# Nanobody variants against a fish cystatin domain

The binder covered one face of a helix, the loop after it and the start of the next strand on a cystatin domain-containing protein from teleost fish. All structures and binding outcomes described here were computed, and none was measured in an experiment.

Target sequence: MAAADPAPAAPVATEDVDPNDPEVQACASFALESFSHFRQDPHLYSITKFYSVKRANIGGGQYDMDVEVTKAQPTTEEQAERDSSHTLTSPEAQVFRCQFVVLSVPWKNQRVLIQSTCTPVQQ

Starting nanobody: QLQLVESGGGLVQAGGSMRLSCAASRNIINLIGGWHRQAPGKQRELVAKIGIILAYYADSVKGRFTISRDNTKNTVYLQMNSLKVEDTAVYYCAAFDGITGKQYWGQGTQVTVSS

Here is the predicted structure of the unmutated complex.
């Protein structure tokens, strides 16, 4: 058996995809759920802008989504607690720029979060 | 365009159990389902929320309440065990669309826990 040096992999072609595509919507919702869950808080988050959506022909589609994520209205009681303790002196990020990469695996009825990188937007 | 209808509320003794159901008028698989409650004289608070597979619980109900969903029936459930008098409230079903930012509410169902 001959050992071979691995050739550099050719770049996987990507294409722009309409954010309204149903699989994009499903992947975005999946990524957003993961983002929200890792924060372990009662807040809801929404995608307020899609800057770009690209798909690579990997598996059932690998979706790279560059988005803006915004914190929606929290529960009334938790909002009151934060407002009374540290709201004016504790800057809480309300808006994030996020890159979500989600692999679609339809033969397992699964989506896999490959990357979730979010940074607060200073504005 | 999305209607939520709660059922299952009523009177229960402390230590008892109750299951709330929330039927949605259409598919909500990509929405975040949730239950909130409002006790007399208090602000509405999140009790639990559930996405596609992951759930979050308020500390006051963790270990006692379980949120779940059946997407084939477009229904979200709240199983409430080991009920306490302080769980007395109107419970509201909610659904949140993270893509459009829209929040939907049911009309509420009363849960009363007597000692």
């Amino acid at each position: 058996m001959a050992a071979a040096d691995p050739a550099p992999a050719a770049p996987v072609a990507t294409e722009d995809v309409d954010p309204n595509d149903p699989e994009v919507q499903a992947c975005a919702s999946f990524a957003l759920e993961s983002f929200s869950h890792f924060r372990q808080d009662p807040h809801l988050y929404s995608i307020t802008k899609f800057y770009s959506v690209k798909r690579a022909n990997i598996g059932g589609g690998q979706y790279d989504m560059d988005v803006e994520v915004t914190k929606a209205q929290p529960t009334t009681e938790e909002q009151a607690e934060r407002d009374s303790s540290h709201t004016l002196t504790s800057p809480e990020a309300q808006v994030f720029r996020c890159q979500f990469v989600v692999l679609s695996v339809p033969w397992k009825n699964q989506r896999v979060l490959i990357q979730s990188t979010c940074t607060p937007v200073q504005q | 365009q999305l209607q939520l209808v709660e059922s299952g509320g009523g009177l229960v003794q402390a230590g008892g159990s109750m299951r709330l159901s929330c039927a949605a008028s259409r598919n909500i698989i990509n929405l975040i389902g949730g239950w909130h409650r409002q006790a007399p004289g208090k602000q509405r608070e999140l009790v639990a929320k559930i996405g596609i597979i992951l759930a979050y619980y308020a500390d006051s109900v963790k270990g006692r309440f379980t949120i779940s969903r059946d997407n084939t029936k477009n229904t979200v459930y709240l199983q409430m065990n080991s009920l306490k008098v302080e769980d007395t409230a109107v419970y509201y079903c909610a659904a949140f669309d993270g893509i459009t930012g829209k929040q939907y509410w049911g009309q509420g169902t009363q849960v009363t826990v007597s000692s």

Residues were numbered sequentially along each chain, not by an antibody scheme. Each variant was made from the working design, meaning the best one up to that point.

## CDR2 and CDR1 along the helix

The first replacement was L54F in CDR2, where Leu54 lay against Glu33 and His37 of the target helix and hydrogen-bonded to Glu33 through its backbone. Computed binding went up sharply, and this variant became the working design. Phe54 kept the same partners, while neighbouring Ile53 gained contact with target Phe30 and Glu33. A flat ring probably covered the surface around His37 better than a branched chain had.

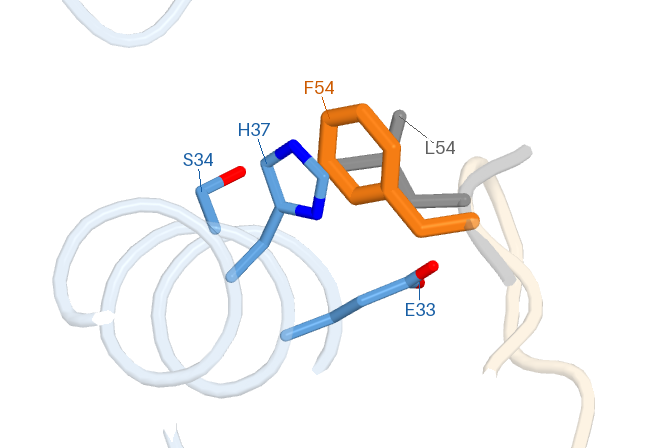
L54F, with the old side chain in gray, the new one in orange and target Glu33, Ser34 and His37 in blue. Only one of the repeated predictions is pictured each time, with dashes for its possible hydrogen bonds; a bond that most other predictions lack is treated as absent in the text.

In CDR1, N30Y replaced an asparagine that touched target Ala26 and Ser29 and made a backbone hydrogen bond to the serine. The predicted effect was negative, so Asn30 stayed. Tyrosine touched both residues but lost the bond, and binder Ile52 came away from target Ser29 and Phe30. The larger ring may have held the binder off the helix.

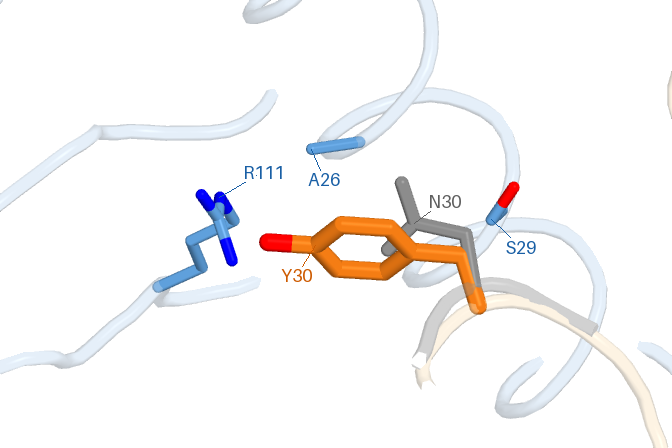
N30Y beside target Ala26, Ser29 and Arg111.

## Around CDR3 and the target strand

The next variant combined I53G, F96Y and Q103E. Ile53 had rested on target Phe30 and Glu33, Phe96 had met Leu44 and Tyr45, and Gln103 had grazed Leu44. Predicted binding was far weaker, and the variant was dropped. The binder could not be placed reliably, leaving no contacts to interpret and no way to single out one replacement.

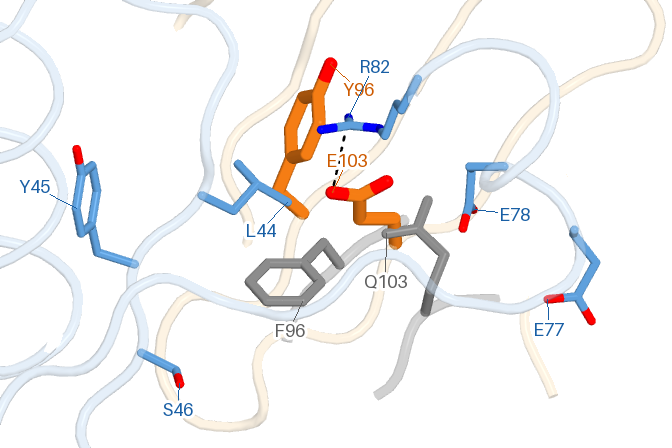
F96Y and Q103E near target Leu44, Tyr45, Ser46 and Glu77.

I99R put a long, charged side chain in place of an isoleucine that lay against target Gln25. Predicted affinity was much lower, and Ile99 was retained. Arginine still touched Gln25, so the contacts did not explain the fall, although the site may prefer a nonpolar group.

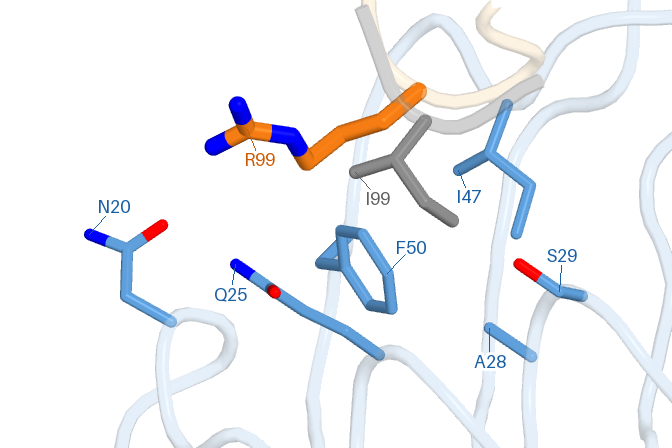
I99R among target Gln25, Ala28, Ile47 and Phe50.

Q103N shortened a CDR3 side chain that only brushed target Leu44. Computed binding was essentially unchanged, and the working design kept Gln103. Asparagine was just as marginal a contact, though binder Trp105 now reached target Thr75. At this edge of the interface, the length of the amide seemed to matter little.

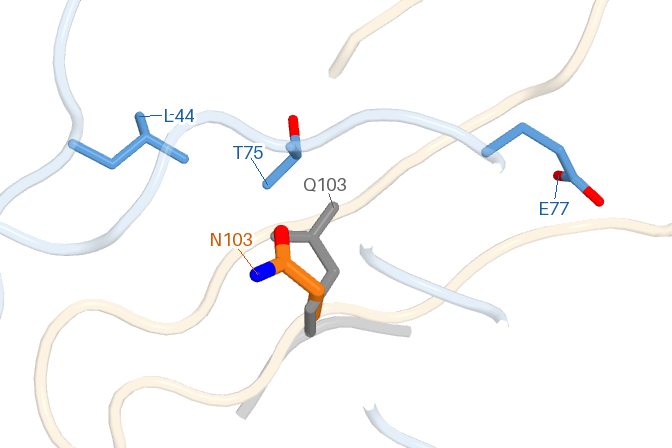
Q103N with target Leu44, Thr75 and Glu77.

G98A added a methyl group to Gly98, whose backbone was hydrogen-bonded to that of target Ile47. The replacement was expected to hurt binding and was not kept. The bond survived, but binder Asn30 no longer rested against target Ser29. There may have been too little room for a side chain where CDR3 met the strand.

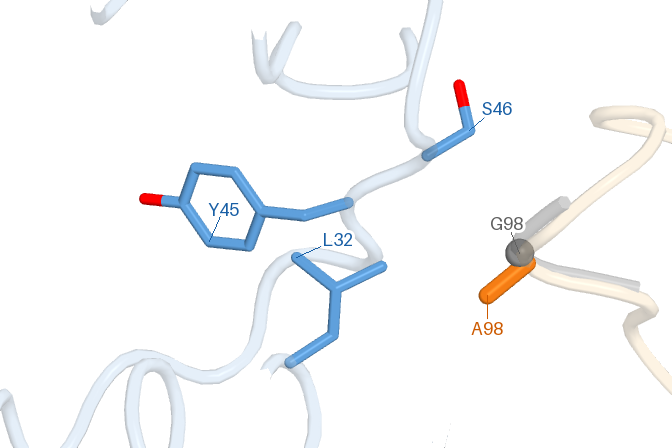
G98A near target Leu32, Tyr45 and Ser46.

## Around CDR2, the helix end and the following loop

I52N exchanged a hydrophobic residue for a small polar one. Ile52 had touched target Ser29 and Phe30, with its backbone bonded to Glu33. Predicted binding was stronger, and Asn52 joined Phe54 in the working design. Asparagine gave up the side-chain contacts but held the bond, while binder Ile32 reached target Glu33 and binder Tyr56 reached Asp41. The backbone seemed to be what counted here, and the new side chain perhaps let nearby residues settle better.

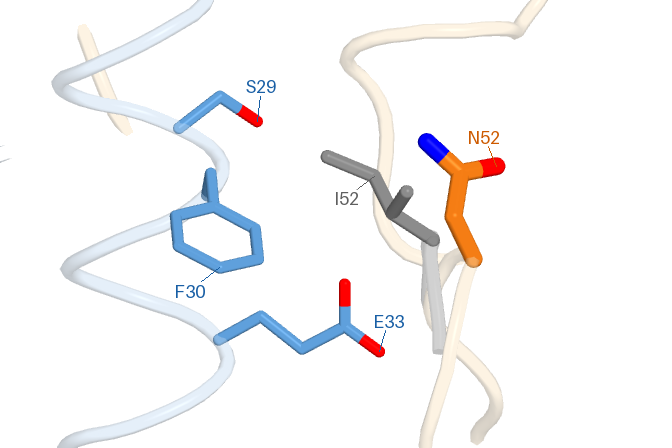
I52N beside target Ser29, Phe30 and Glu33.

Y56W enlarged a ring that lay across Gln40, Asp41 and Pro42 of the target loop. The predicted effect was neutral, so Tyr56 remained. Tryptophan covered Asp41 and Pro42 but not Gln40, suggesting that either aromatic residue could serve and that extra size added nothing.

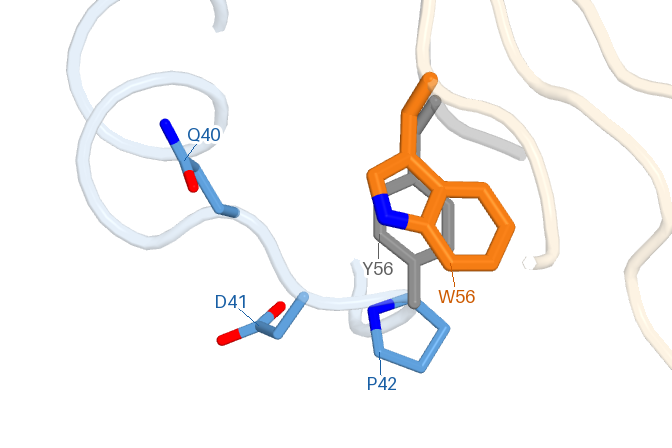
Y56W against target Gln40, Asp41 and Pro42.

I32H, I53Y and F54N came together. All the original residues touched target Glu33, with Ile53 also on Phe30 and Phe54 on His37. Computed binding went down steeply, and none was carried forward. Yet new contacts had formed: His32 reached target Leu44, Tyr53 hydrogen-bonded to Arg111, and Asn54 hydrogen-bonded to His37. These may not have made up for losing the ring that had covered Glu33, though the replacements were not tested separately.

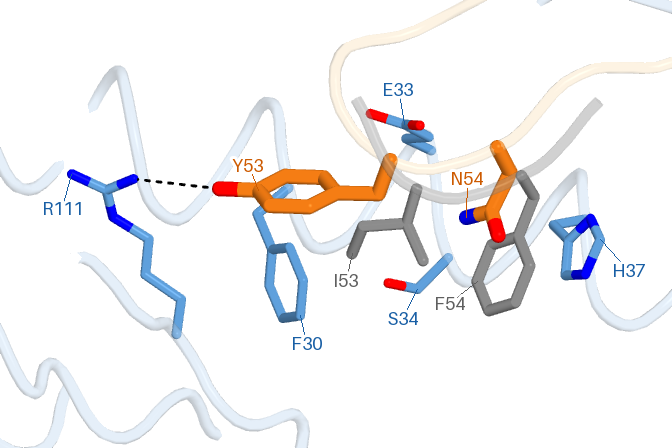
I53Y and F54N with target Phe30, Glu33, His37 and Arg111.

Another variant carried G51H, F54Y and F96I. Gly51 had only skimmed target Glu33, Phe54 had covered Glu33 and His37, and Phe96 had nestled among Leu44, Tyr45, Ser46 and Ala72. The predicted effect was strongly negative, and the working design stood. No trustworthy arrangement of the complex emerged, so crowding at position 51 and loss of the ring at 96 were only possible causes.

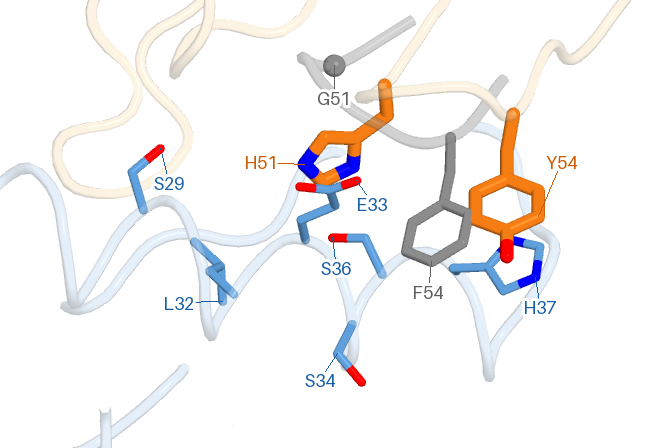
F54Y and G51H near target Leu32, Glu33, Ser36 and His37.

F54V, Y56T and Q103V introduced short, branched side chains. Their predecessors had contacted target Glu33 and His37, the loop from Gln40 to Pro42, and Thr75, respectively. Predicted affinity came out far lower, and the variant was set aside. Val54 kept only its backbone bond, and neither Thr56 nor Val103 held a consistent contact. The binder shifted, and its Lys49 lost target Pro42 and His43. The shorter side chains probably could not span the gap that the rings had filled.

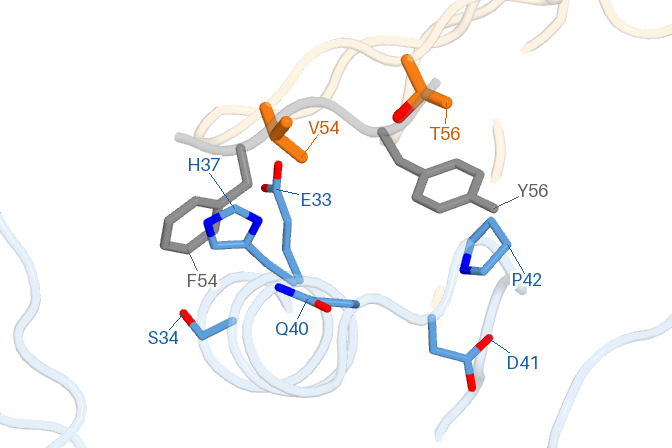
F54V and Y56T with target Glu33, His37, Gln40, Asp41 and Pro42.

## Across the strand and helix

F96R placed a charge where the phenyl ring had met target Leu44, Tyr45, Ser46 and Ala72. It was expected to hurt binding badly, so Phe96 stayed. Arginine retained only Leu44, and the binder moved, again separating its Lys49 from target Pro42 and His43. This largely nonpolar patch apparently suited a ring better than a flexible, charged chain.

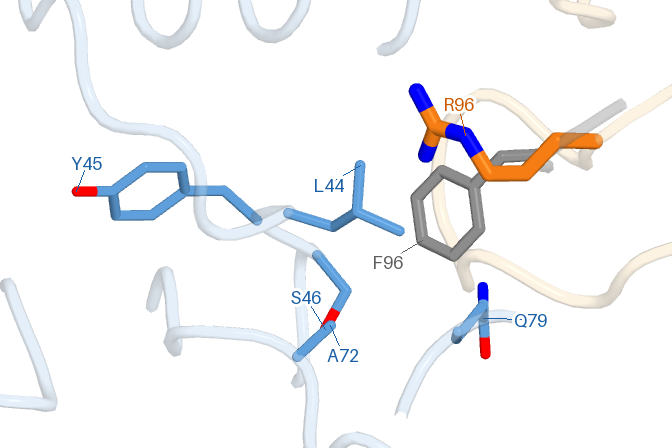
F96R among target Leu44, Tyr45, Ser46 and Ala72.

N30Y, F54Q and G98M altered every CDR at once. Asn30 had bonded to target Ser29, Phe54 had lain on Glu33 and His37, and Gly98 had paired with the Ile47 backbone. Predicted binding was much weaker, and the combination was discarded. Tyr30 moved to target Pro22, Gln25 and Ala26, Gln54 left His37 for Phe38, and Met98 pressed on Ser29. The earlier N30Y and G98A results suggested that more than one replacement contributed.

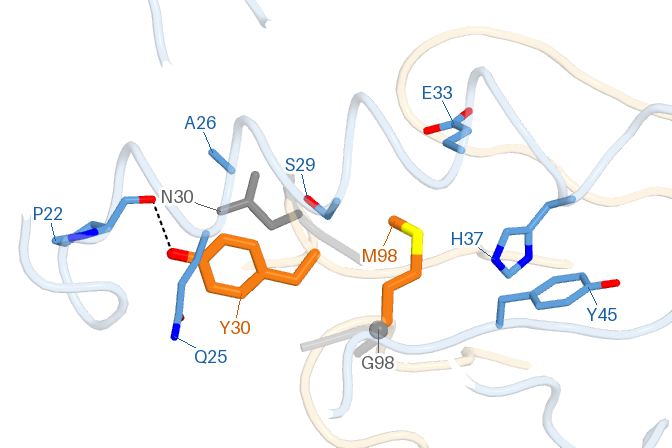
G98M and N30Y near target Pro22, Gln25, Ala26 and Ser29.

G98N changed only the glycine that paired with target Ile47. Computed binding went down a long way, and glycine was kept. Asparagine preserved the pairing, hydrogen-bonded to target Ser29 and touched Leu32, but binder Ile32 and Tyr56 lost Glu33 and Asp41, respectively. As with alanine, fitting a side chain here seemed to disturb contacts elsewhere.

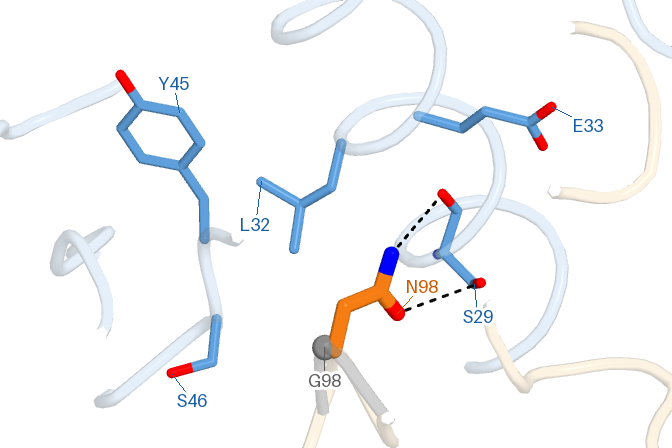
G98N beside target Ser29, Leu32, Glu33 and Tyr45.

I53R, F54H and I99L were made together. Ile53 had touched target Phe30 and Glu33, Phe54 had touched Glu33 and His37, and Ile99 had touched Gln25 and Ala28. Predicted affinity was higher, and all three entered the working design. Arg53 still lay on target Phe30 and added hydrogen bonds to its backbone and to Ser34, while His54 and Leu99 kept their predecessors' partners. The gain plausibly came from adding polar bonds while preserving a ring and an aliphatic contact, but no single replacement could be credited.

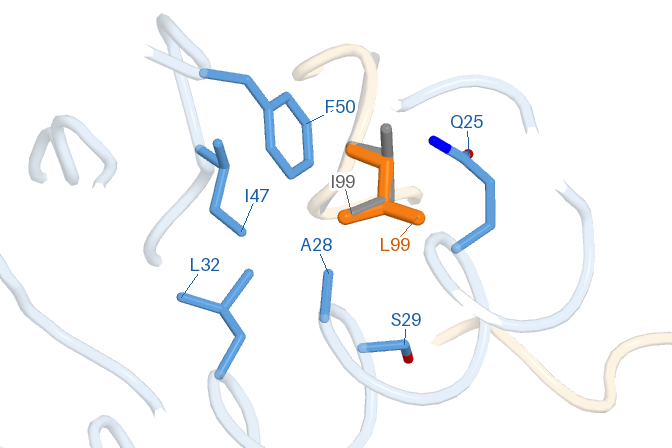
I99L among target Gln25, Ala28, Leu32 and Phe50.

F96I substituted a branched hydrophobic chain for the ring lying on target Leu44, Tyr45, Ser46 and Ala72. The predicted effect was large and negative, and Phe96 was retained. Isoleucine reached only Leu44, and binder Asn30 lost its hold on target Ser29. Hydrophobicity alone appeared insufficient without the ring's breadth.

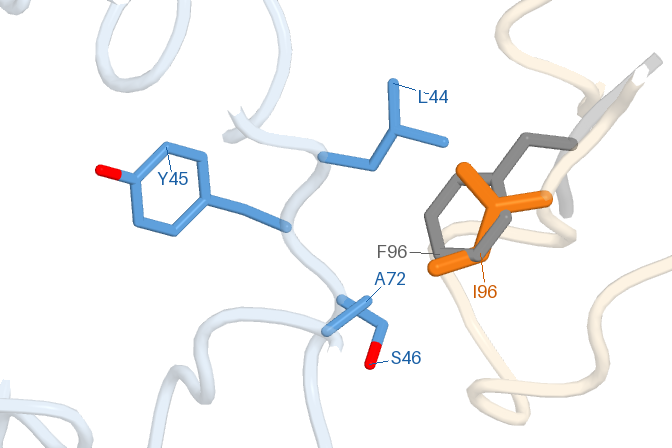
F96I with target Leu44, Tyr45, Ser46 and Ala72.

## The interface as a whole

The best design overall differed from the start by I52N, I53R, L54H and I99L, and its predicted binding was far stronger.

Final nanobody: QLQLVESGGGLVQAGGSMRLSCAASRNIINLIGGWHRQAPGKQRELVAKIGNRHAYYADSVKGRFTISRDNTKNTVYLQMNSLKVEDTAVYYCAAFDGLTGKQYWGQGTQVTVSS

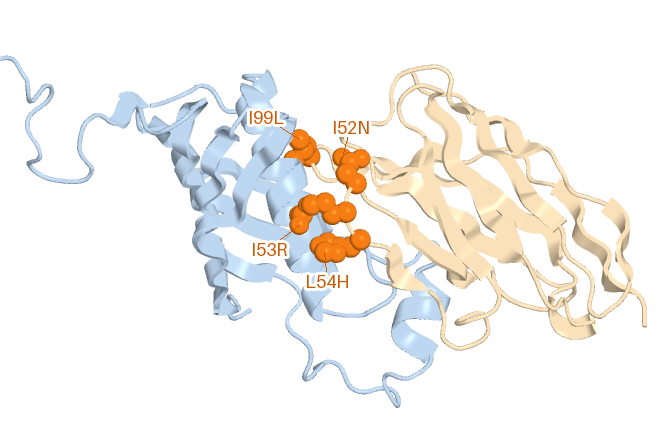
The final complex, with the target in pale blue, the binder in pale orange and the side chains that differ from the start as orange spheres.

Along the helix, the predictions favored a CDR2 whose backbone at positions 52 to 54 hydrogen-bonded to target Glu33. They preferred asparagine to isoleucine at 52, and a flat ring against target His37 at 54, either phenylalanine or, alongside Arg53 and Leu99, histidine. Binder Asn30 suited target Ser29, and an aliphatic residue at 99 suited Gln25 and Ala28.

On the loop and strand, they favored an aromatic residue at binder position 56 over target Pro42, phenylalanine at 96 on the patch around Leu44, and glycine at 98 against the Ile47 backbone. Binder Lys49 also bonded to the loop but was never varied. The predictions argued against a bulky ring at 30, arginine at 99, loss of the ring at 96 and side chains at 98, even one that brought extra hydrogen bonds.